The target was an anaphase-promoting complex subunit 4 WD40 domain-containing protein from Cryptococcus.

Target sequence: MPDIKLKNQPFDLDFHPKEPVVFSSLLTGQVCAWRYDDATGEITSEWSARPSKRTARALSVEQDGDYVWVGGKSGNIFQLSSADGLVAREIAGAHEYV

Starting antibody Fv, numbered sequentially along each chain: VH: DVQLVESGGGLVQPGGSRKLSCSASGFDDKYASDHWVRQAPEKGLEWVAYIYFSGFDKYYADTVKGRFTISRDDPKNTLFLQMTSLRSEDTAMYYCVRTELLEGGSPVEFWGQGTTLTVSS VL: DIVMTQATSSVPVTPGESVSISCRSSKSMGSSLARKRLYWFLQRPGQSPQLLIYRLSNRYSGVPDRFSGSGSGTAFTLTISRLEAEDVGVYYCMQSSQGRFTFGAGTKLELK

Structure prediction before any mutation:
Amino acid sequence: MPDIKLKNQPFDLDFHPKEPVVFSSLLTGQVCAWRYDDATGEITSEWSARPSKRTARALSVEQDGDYVWVGGKSGNIFQLSSADGLVAREIAGAHEYV
Amino acid sequence: DVQLVESGGGLVQPGGSRKLSCSASGFDDKYASDHWVRQAPEKGLEWVAYIYFSGFDKYYADTVKGRFTISRDDPKNTLFLQMTSLRSEDTAMYYCVRTELLEGGSPVEFWGQGTTLTVSS
Amino acid sequence: DIVMTQATSSVPVTPGESVSISCRSSKSMGSSLARKRLYWFLQRPGQSPQLLIYRLSNRYSGVPDRFSGSGSGTAFTLTISRLEAEDVGVYYCMQSSQGRFTFGAGTKLELK
């Protein structure tokens, strides 16, 4: 993939169930949405947003594709609009619910 | 009840600088994203700048990139637009706009009343 | 960048009629995600703009059901049924992409 920018850092990804779009999380906390064209192999950025400095170790797209969840065990979990990355909801991490 | 009030406009000479402010009052909006949108006299709307709720993502229209800086003071609930190298075409009413999503994805959007910047000799 | 074109700058109207306002994008917004980045605004005389329609077809809170948004590809339409005198003003379409936003030039509705 020509636009992969990770160096020595893992990322997570998940595909939109209905669109040629993939979402990726970076160790920096950045979340990116990419459109791909199966015929040409071209990949273009749809949006990029950084809801937190903390690593987003897990990313999961909802079954209907309207939202993407990002987060990990050490931080809050964000529900982002799949269309533009705006935050619809934040859930505190399990250890922050005291 | 959120209220947005812009200030800092007025008359400025070409090449000058000006900082616009937008005071937000109301409830805790820590997930709100903000914009500046301008409207030149007798013209349409032009988006100027955007800041994501976290402050880590900022975007600018090509017409202002490199000259304008959007920023936010979250403790004071205040949005800023620092403008430099002002030109006559920057003359406009400047609106601040705040958008957040409710649970369930519906937006709540607020517009200020605007502040007028005039760049003229 | 996507250019949003509202070819009609002014439409004279009469209360009670139905009116459609067109907006075209320079690139296809064929996917459902891309269409969810389309918005409509109204600016009444002497007022700040207000959001009418978000994400293609959803009415903003307090917007009457006589307003509806639709479209696909490059062509988008705001329809106002049973127009009221208070609906006069300038209507703007807008799209967002990568945190950047682009307005159409606006279509003014004015009473005959």

All structures and binding outcomes here were computed, and none was measured experimentally.

## Round 1: CDR-H1 and CDR-L1

Heavy-chain Y31F with light-chain S32I raised predicted affinity, and this variant became the incumbent. Without the hydroxyl, F31 lost a hydrogen bond to target E90 but still lay against V87 and E90. I32 traded a side-chain hydrogen bond to target E19 for packing against K18 and E19, keeping its backbone bond. Nonpolar contact may have outweighed the lost bonds, though neither substitution was tested alone.

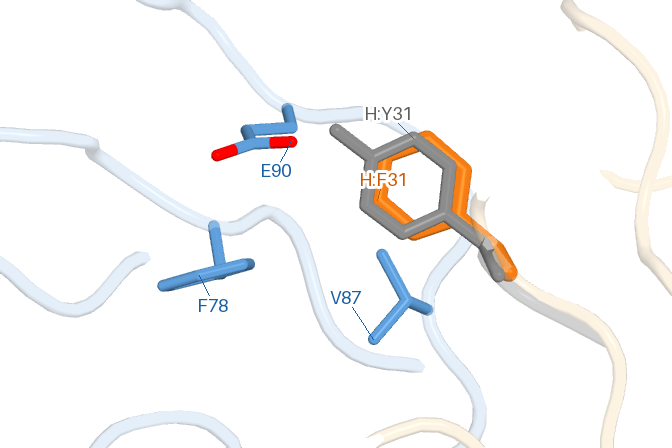
Heavy-chain Y31F beside target V87 and E90, with the old side chain gray, the new one orange and target residues blue. The close-ups each come from a single predicted structure, whose polar contacts are dashed; the text follows the consensus of the predictions, so the two can differ.

## Round 2: CDR-H1 and CDR-H2

With heavy-chain S33N and F56Y, predicted affinity was higher, giving a new incumbent. Position 33 only grazed target L86 either way, and Y56 met the same target R50, S52 and K53. A hydroxyl plausibly suited those polar surroundings. Nearby, heavy-chain Y52 regained contact with target L86, as did light-chain L33 with target E19.

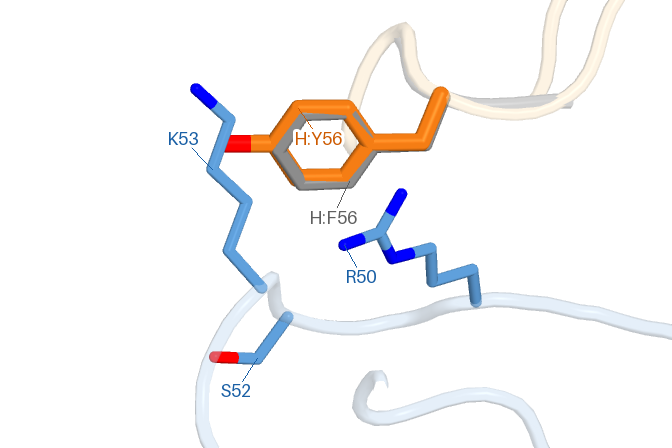
Heavy-chain F56Y beside target R50, S52 and K53.

## Round 3: CDR-H2 and CDR-L3

Combining heavy-chain S54D and light-chain Q98N gave far lower predicted affinity, with no reliably modelled complex. S54 had hydrogen-bonded to the backbone of target R50, and Q98 to that of S45. Aspartate cannot donate a hydrogen bond as serine can, and asparagine has less reach than glutamine, so either could have been responsible.

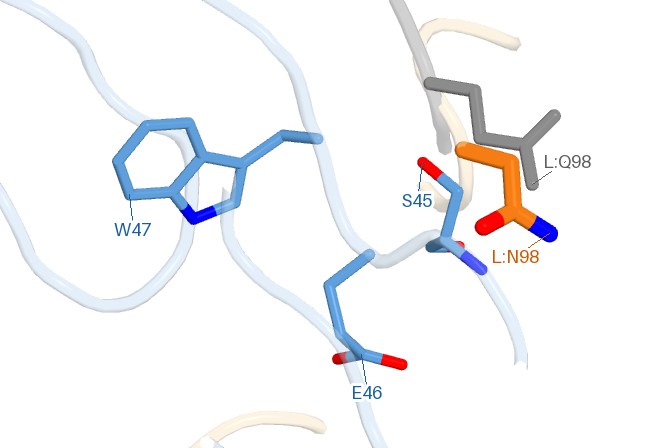
Light-chain Q98N beside target S45, E46 and W47.

## Round 4: CDR-H2 and CDR-L1

Heavy-chain Y52S and light-chain R37A sharply lowered predicted affinity, leaving the binding mode uncertain. Y52 had covered target A49, R50, P51 and L86 and hydrogen-bonded to the G85 backbone. R37 had formed a salt bridge with target E46 and a hydrogen bond to the A83 backbone. Both replacements were probably too small for those roles.

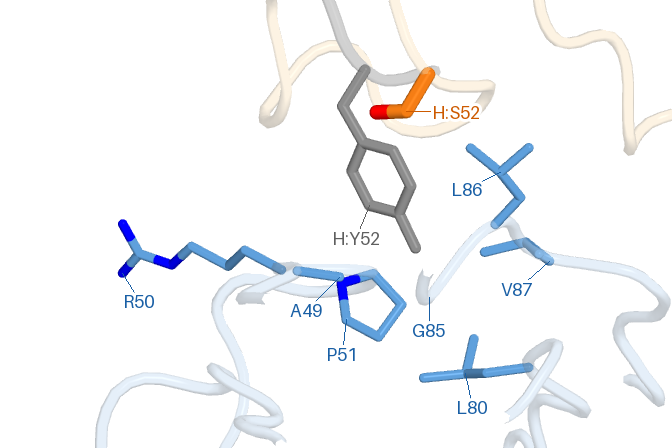
Heavy-chain Y52S near target P51, G85 and L86.

## Round 5: CDR-H1 and CDR-L1

After heavy-chain N33D and light-chain L33D, predicted affinity was much lower and no dependable pose emerged. Heavy-chain N33 had hardly met the target, whereas light-chain L33 had nestled among target H16, E19, V21, S82 and A83. A negative charge in that partly hydrophobic site, next to a glutamate, seemed the likelier problem.

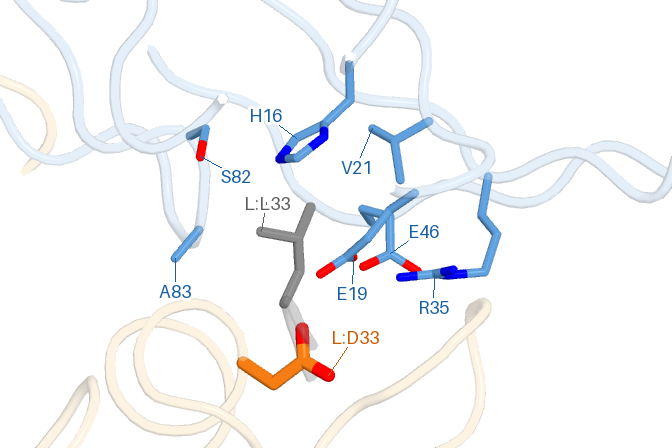
Light-chain L33D among target H16, E19, V21 and A83.

## Round 6: CDR-H2 and CDR-L1

Pairing heavy-chain Y52D with light-chain I32F cut predicted affinity steeply, and the Fv could not be placed with confidence. Aspartate replaced a broad aromatic surface with a short, charged group near target P51 and L86. Phenylalanine may also have crowded target E19, where I32 had rested.

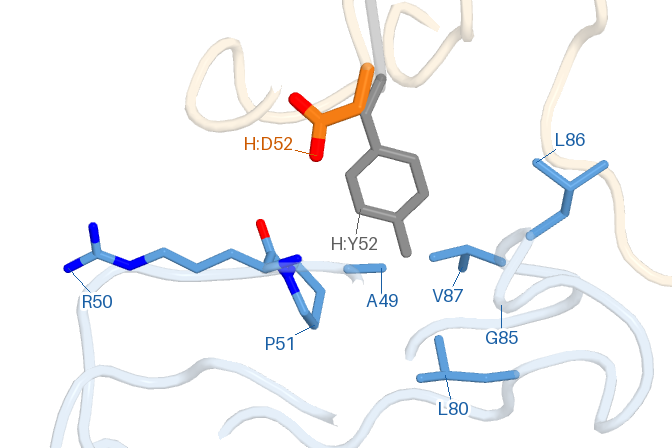
Heavy-chain Y52D near target P51, G85 and L86, with the variant laid onto the earlier design's pose.

## Round 7: CDR-H2 and CDR-H3

Heavy-chain Y52D, now with heavy-chain G104S, again gave far lower predicted affinity and no trustworthy complex. G104 had hydrogen-bonded through its backbone to target Y67, and serine may have restricted that loop. The recurring loss pointed toward Y52 without clearing its partners.

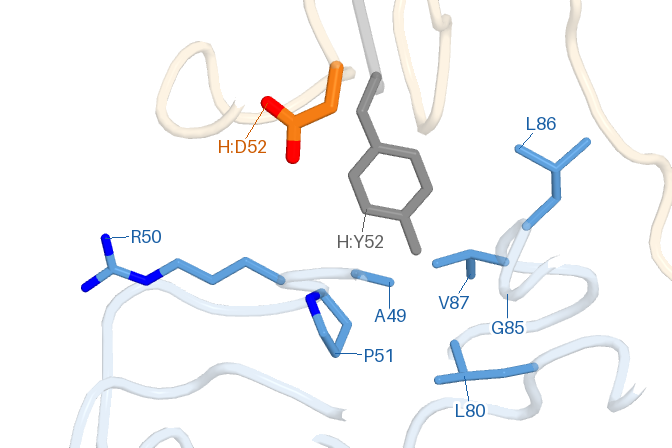
Heavy-chain Y52D near target A49, R50, P51 and L86.

## Round 8: CDR-H2, CDR-H3 and CDR-L1

Predicted affinity with heavy-chain F53I and L102I plus light-chain S31Q was much lower. I53 still reached target V87 but lost P51, and neighboring heavy-chain F31 lost V87. Light-chain Q31 touched target E19 and R35 without serine's hydrogen bond to R35. Position 102 remained marginal, so thinner hydrophobic packing and the missing bond were the likelier causes.

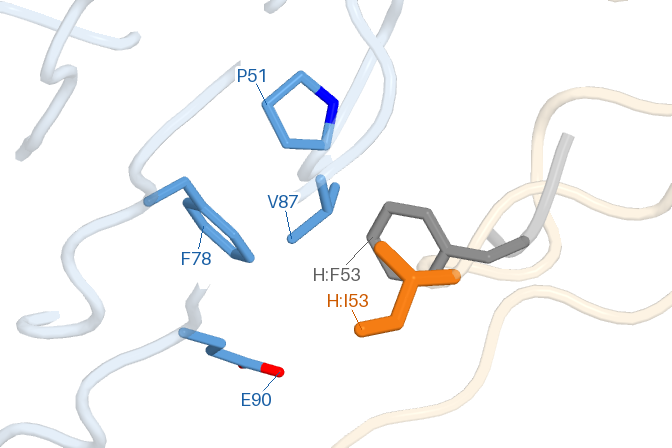
Heavy-chain F53I beside target P51, F78 and V87.

## Round 9: CDR-H1 and CDR-H2

Heavy-chain F31L and Y50P brought a large drop in predicted affinity. L31 retained target V87 and touched R89 instead of E90. Y50 had only brushed target L86, yet heavy-chain Y52 now lost target A49, R50 and P51. Proline, which constrains the backbone and lacks an amide hydrogen, may have distorted the base of the loop.

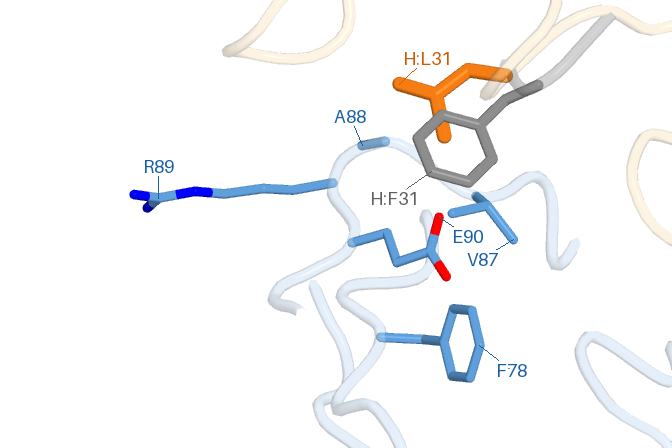
Heavy-chain F31L beside target V87, R89 and E90.

## Round 10: CDR-H3 and CDR-L1

Heavy-chain E103P and P107Y, together with light-chain R35N, produced higher predicted affinity and became the incumbent. P103 gave up a salt bridge with target R89 and instead rested against A88 and R89, perhaps stiffening the loop. Y107 skimmed target L86, while position 35 made no lasting contact before or after.

Elsewhere, heavy-chain F31 reached target R89, and light-chain S31 and R55 gained hydrogen bonds to target E19 and S81, respectively, although heavy-chain L101 lost target V87. The benefit may have come from this wider adjustment.

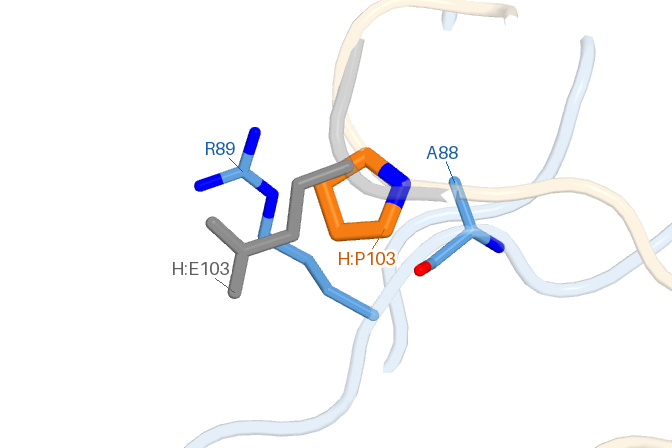
Heavy-chain E103P beside target A88 and R89.

## Round 11: CDR-H2 and CDR-H3

With heavy-chain D57Y, L101F and Y107D, predicted affinity fell far below the incumbent's, and no convincing pose was found. D57 had hydrogen-bonded to the backbone of target R50, and L101 had fitted against L86 and A88. The larger rings may have crowded these sites, while D107 could have brought charge near hydrophobic target L86.

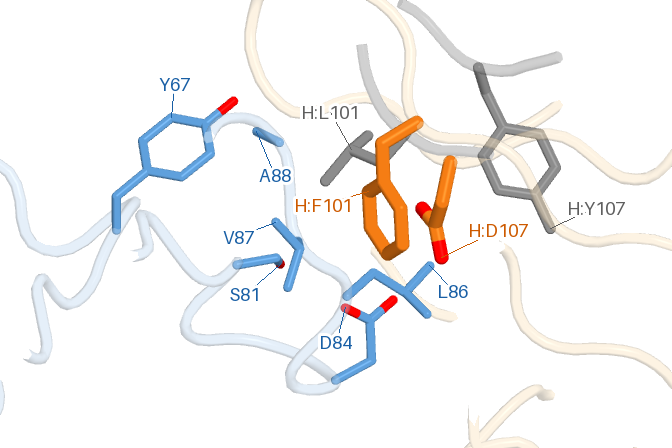
Heavy-chain L101F and Y107D near target L86 and A88, with the variant laid onto the earlier design's pose.

## Round 12: CDR-H2 and CDR-H3

Heavy-chain D57M plus G105Y lowered predicted affinity. M57 lay along target S48, A49 and R50 but lost the hydrogen bond to R50's backbone. Y105 likewise touched target Y67 without glycine's backbone hydrogen bond. Here, added packing apparently failed to repay the polar contacts.

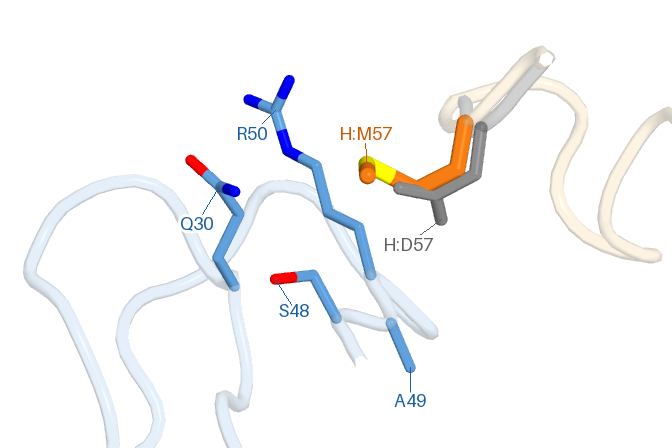
Heavy-chain D57M beside target S48, A49 and R50.

## Round 13: CDR-H2

For heavy-chain Y52F, D57Y and Y59L, predicted affinity was far lower. The Fv adopted a different pose, with these residues around target S60, Q63 and W69. The original side chains had hydrogen-bonded to the target backbone at G85, R50 and S48, respectively, suggesting that together they held the loop in register.

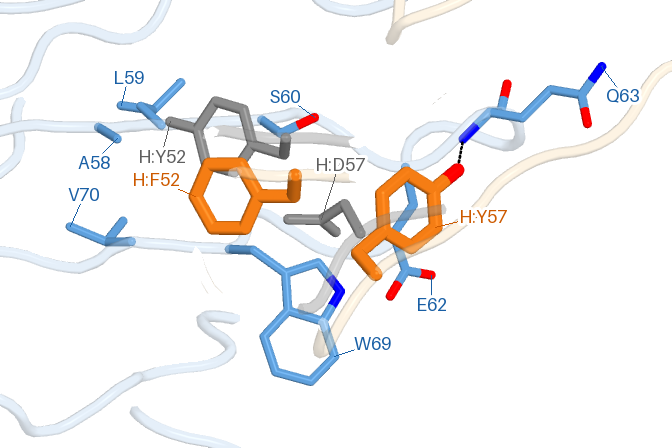
Heavy-chain Y52F and D57Y near target S60, Q63 and W69, with the old binder laid onto the new pose.

## Round 14: CDR-L1 and CDR-L3

Light-chain A34S and S97L left predicted affinity essentially unchanged, and the incumbent stayed. Position 34 made no persistent contact, and position 97 only grazed target E46 in either form. Light-chain R37 lost contact with target D84 and light-chain Q98 its bond to target S45, with little apparent cost.

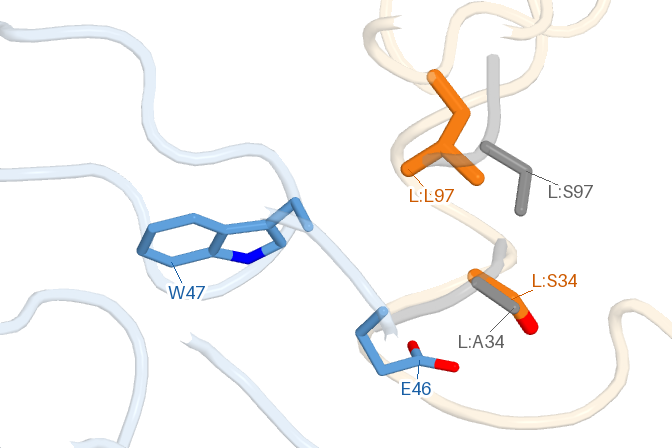
Light-chain S97L and A34S, with target E46 and W47.

## Round 15: CDR-H2 and CDR-L1

Heavy-chain D57E with light-chain S31H and R37L reduced predicted affinity. E57 kept the charge but lost the bond to target R50's backbone, suggesting that length mattered. H31 lacked serine's hydrogen bonds to target E19 and R35. L37 still touched target D84 but lost the E46 salt bridge and A83 bond. Any of these could have contributed.

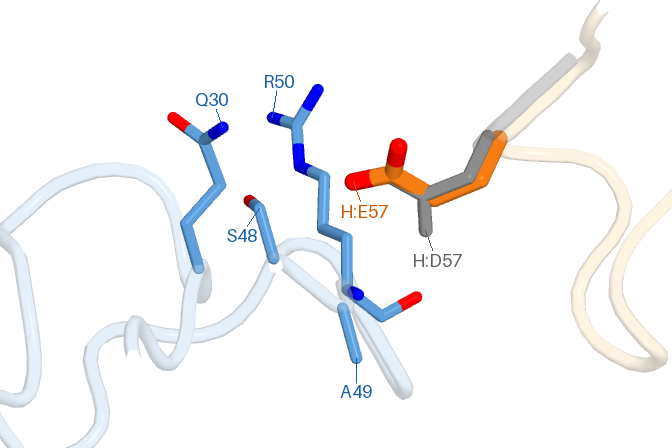
Heavy-chain D57E beside target A49 and R50.

## Round 16: CDR-H2 and CDR-H3

Heavy-chain Y52A, Y56D and G104F sent predicted affinity far lower, with no credible placement of the Fv. The first two removed the rings lining target A49 through K53. The third added bulk where glycine had lightly touched target Y67 and R89, possibly straining the loop.

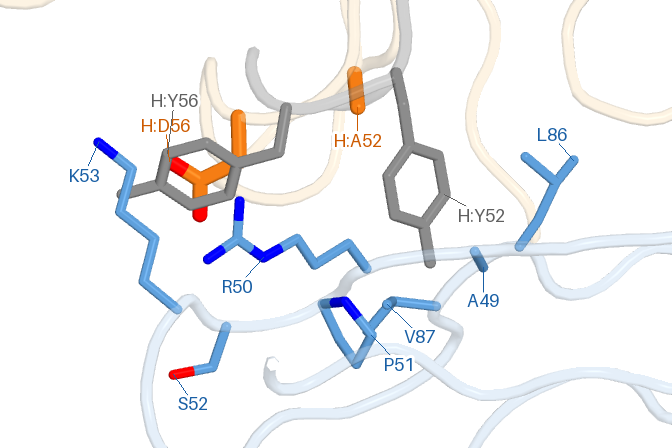
Heavy-chain Y52A and Y56D beside target A49 through K53.

## Round 17: CDR-H2 and CDR-L2

Under heavy-chain Y56Q and light-chain R55K, predicted affinity was much lower. Q56 kept target R50 and K53 but lost S52. K55 retained neither arginine's hydrogen bond to target S81 nor its salt bridge with D84, perhaps because lysine lacks the broad guanidinium group. Heavy-chain G105 and light-chain S31 also lost their bonds to target Y67 and R35, respectively.

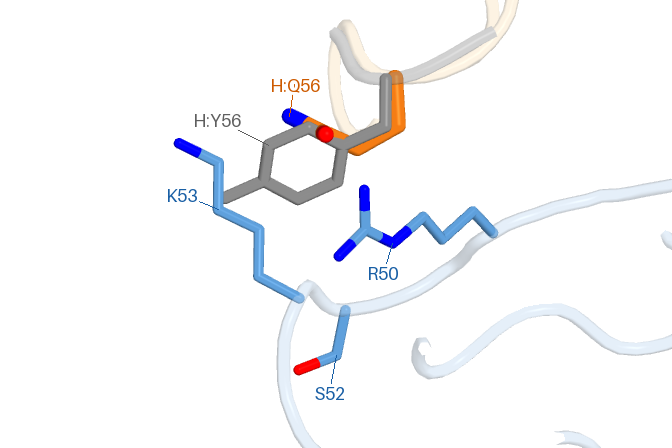
Heavy-chain Y56Q beside target R50, S52 and K53.

## The final design

The round 10 incumbent was best overall, with far higher predicted affinity than the start and a confidently modelled interface. It carried heavy-chain Y31F, S33N, F56Y, E103P and P107Y, and light-chain S32I and R35N.

Final sequence: VH: DVQLVESGGGLVQPGGSRKLSCSASGFDDKFANDHWVRQAPEKGLEWVAYIYFSGYDKYYADTVKGRFTISRDDPKNTLFLQMTSLRSEDTAMYYCVRTELLPGGSYVEFWGQGTTLTVSS VL: DIVMTQATSSVPVTPGESVSISCRSSKSMGSILANKRLYWFLQRPGQSPQLLIYRLSNRYSGVPDRFSGSGSGTAFTLTISRLEAEDVGVYYCMQSSQGRFTFGAGTKLELK

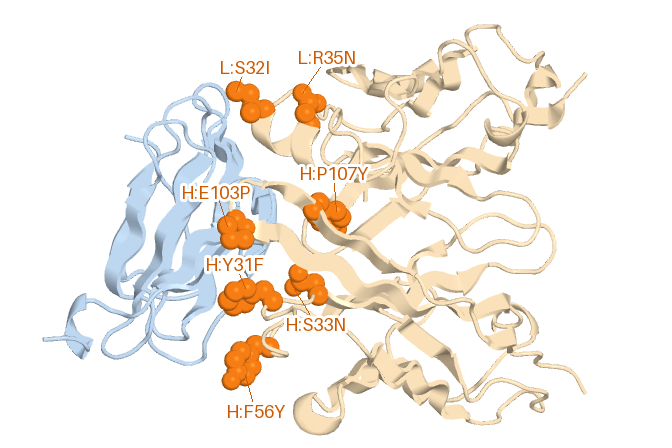
The final complex, with the target pale blue, the binder pale orange and side chains differing from the start as orange spheres.

Because substitutions always came in groups, individual preferences remained inferences. On the heavy chain, the predictions favored aromatic Y52, F53 and Y56 along target A49 through K53, with S54, D57 and Y59 hydrogen-bonding to the target backbone. Nonpolar F31, L101 and P103 suited target L86 through E90, and glycine at 104 and 105 suited the turn beside target Y67.

On the light chain, they favored hydrophobic I32 and L33 around target K18 through V21, and small, polar S31 by target E19 and R35. Arginines at 37 and 55 paired with target E46 and D84, alongside an untested salt bridge from light-chain K36 to target D66.

The predictions argued against replacing heavy-chain Y52 or D57, putting proline at heavy-chain 50 or charge at light-chain 33, and giving up the light-chain arginines' salt bridges.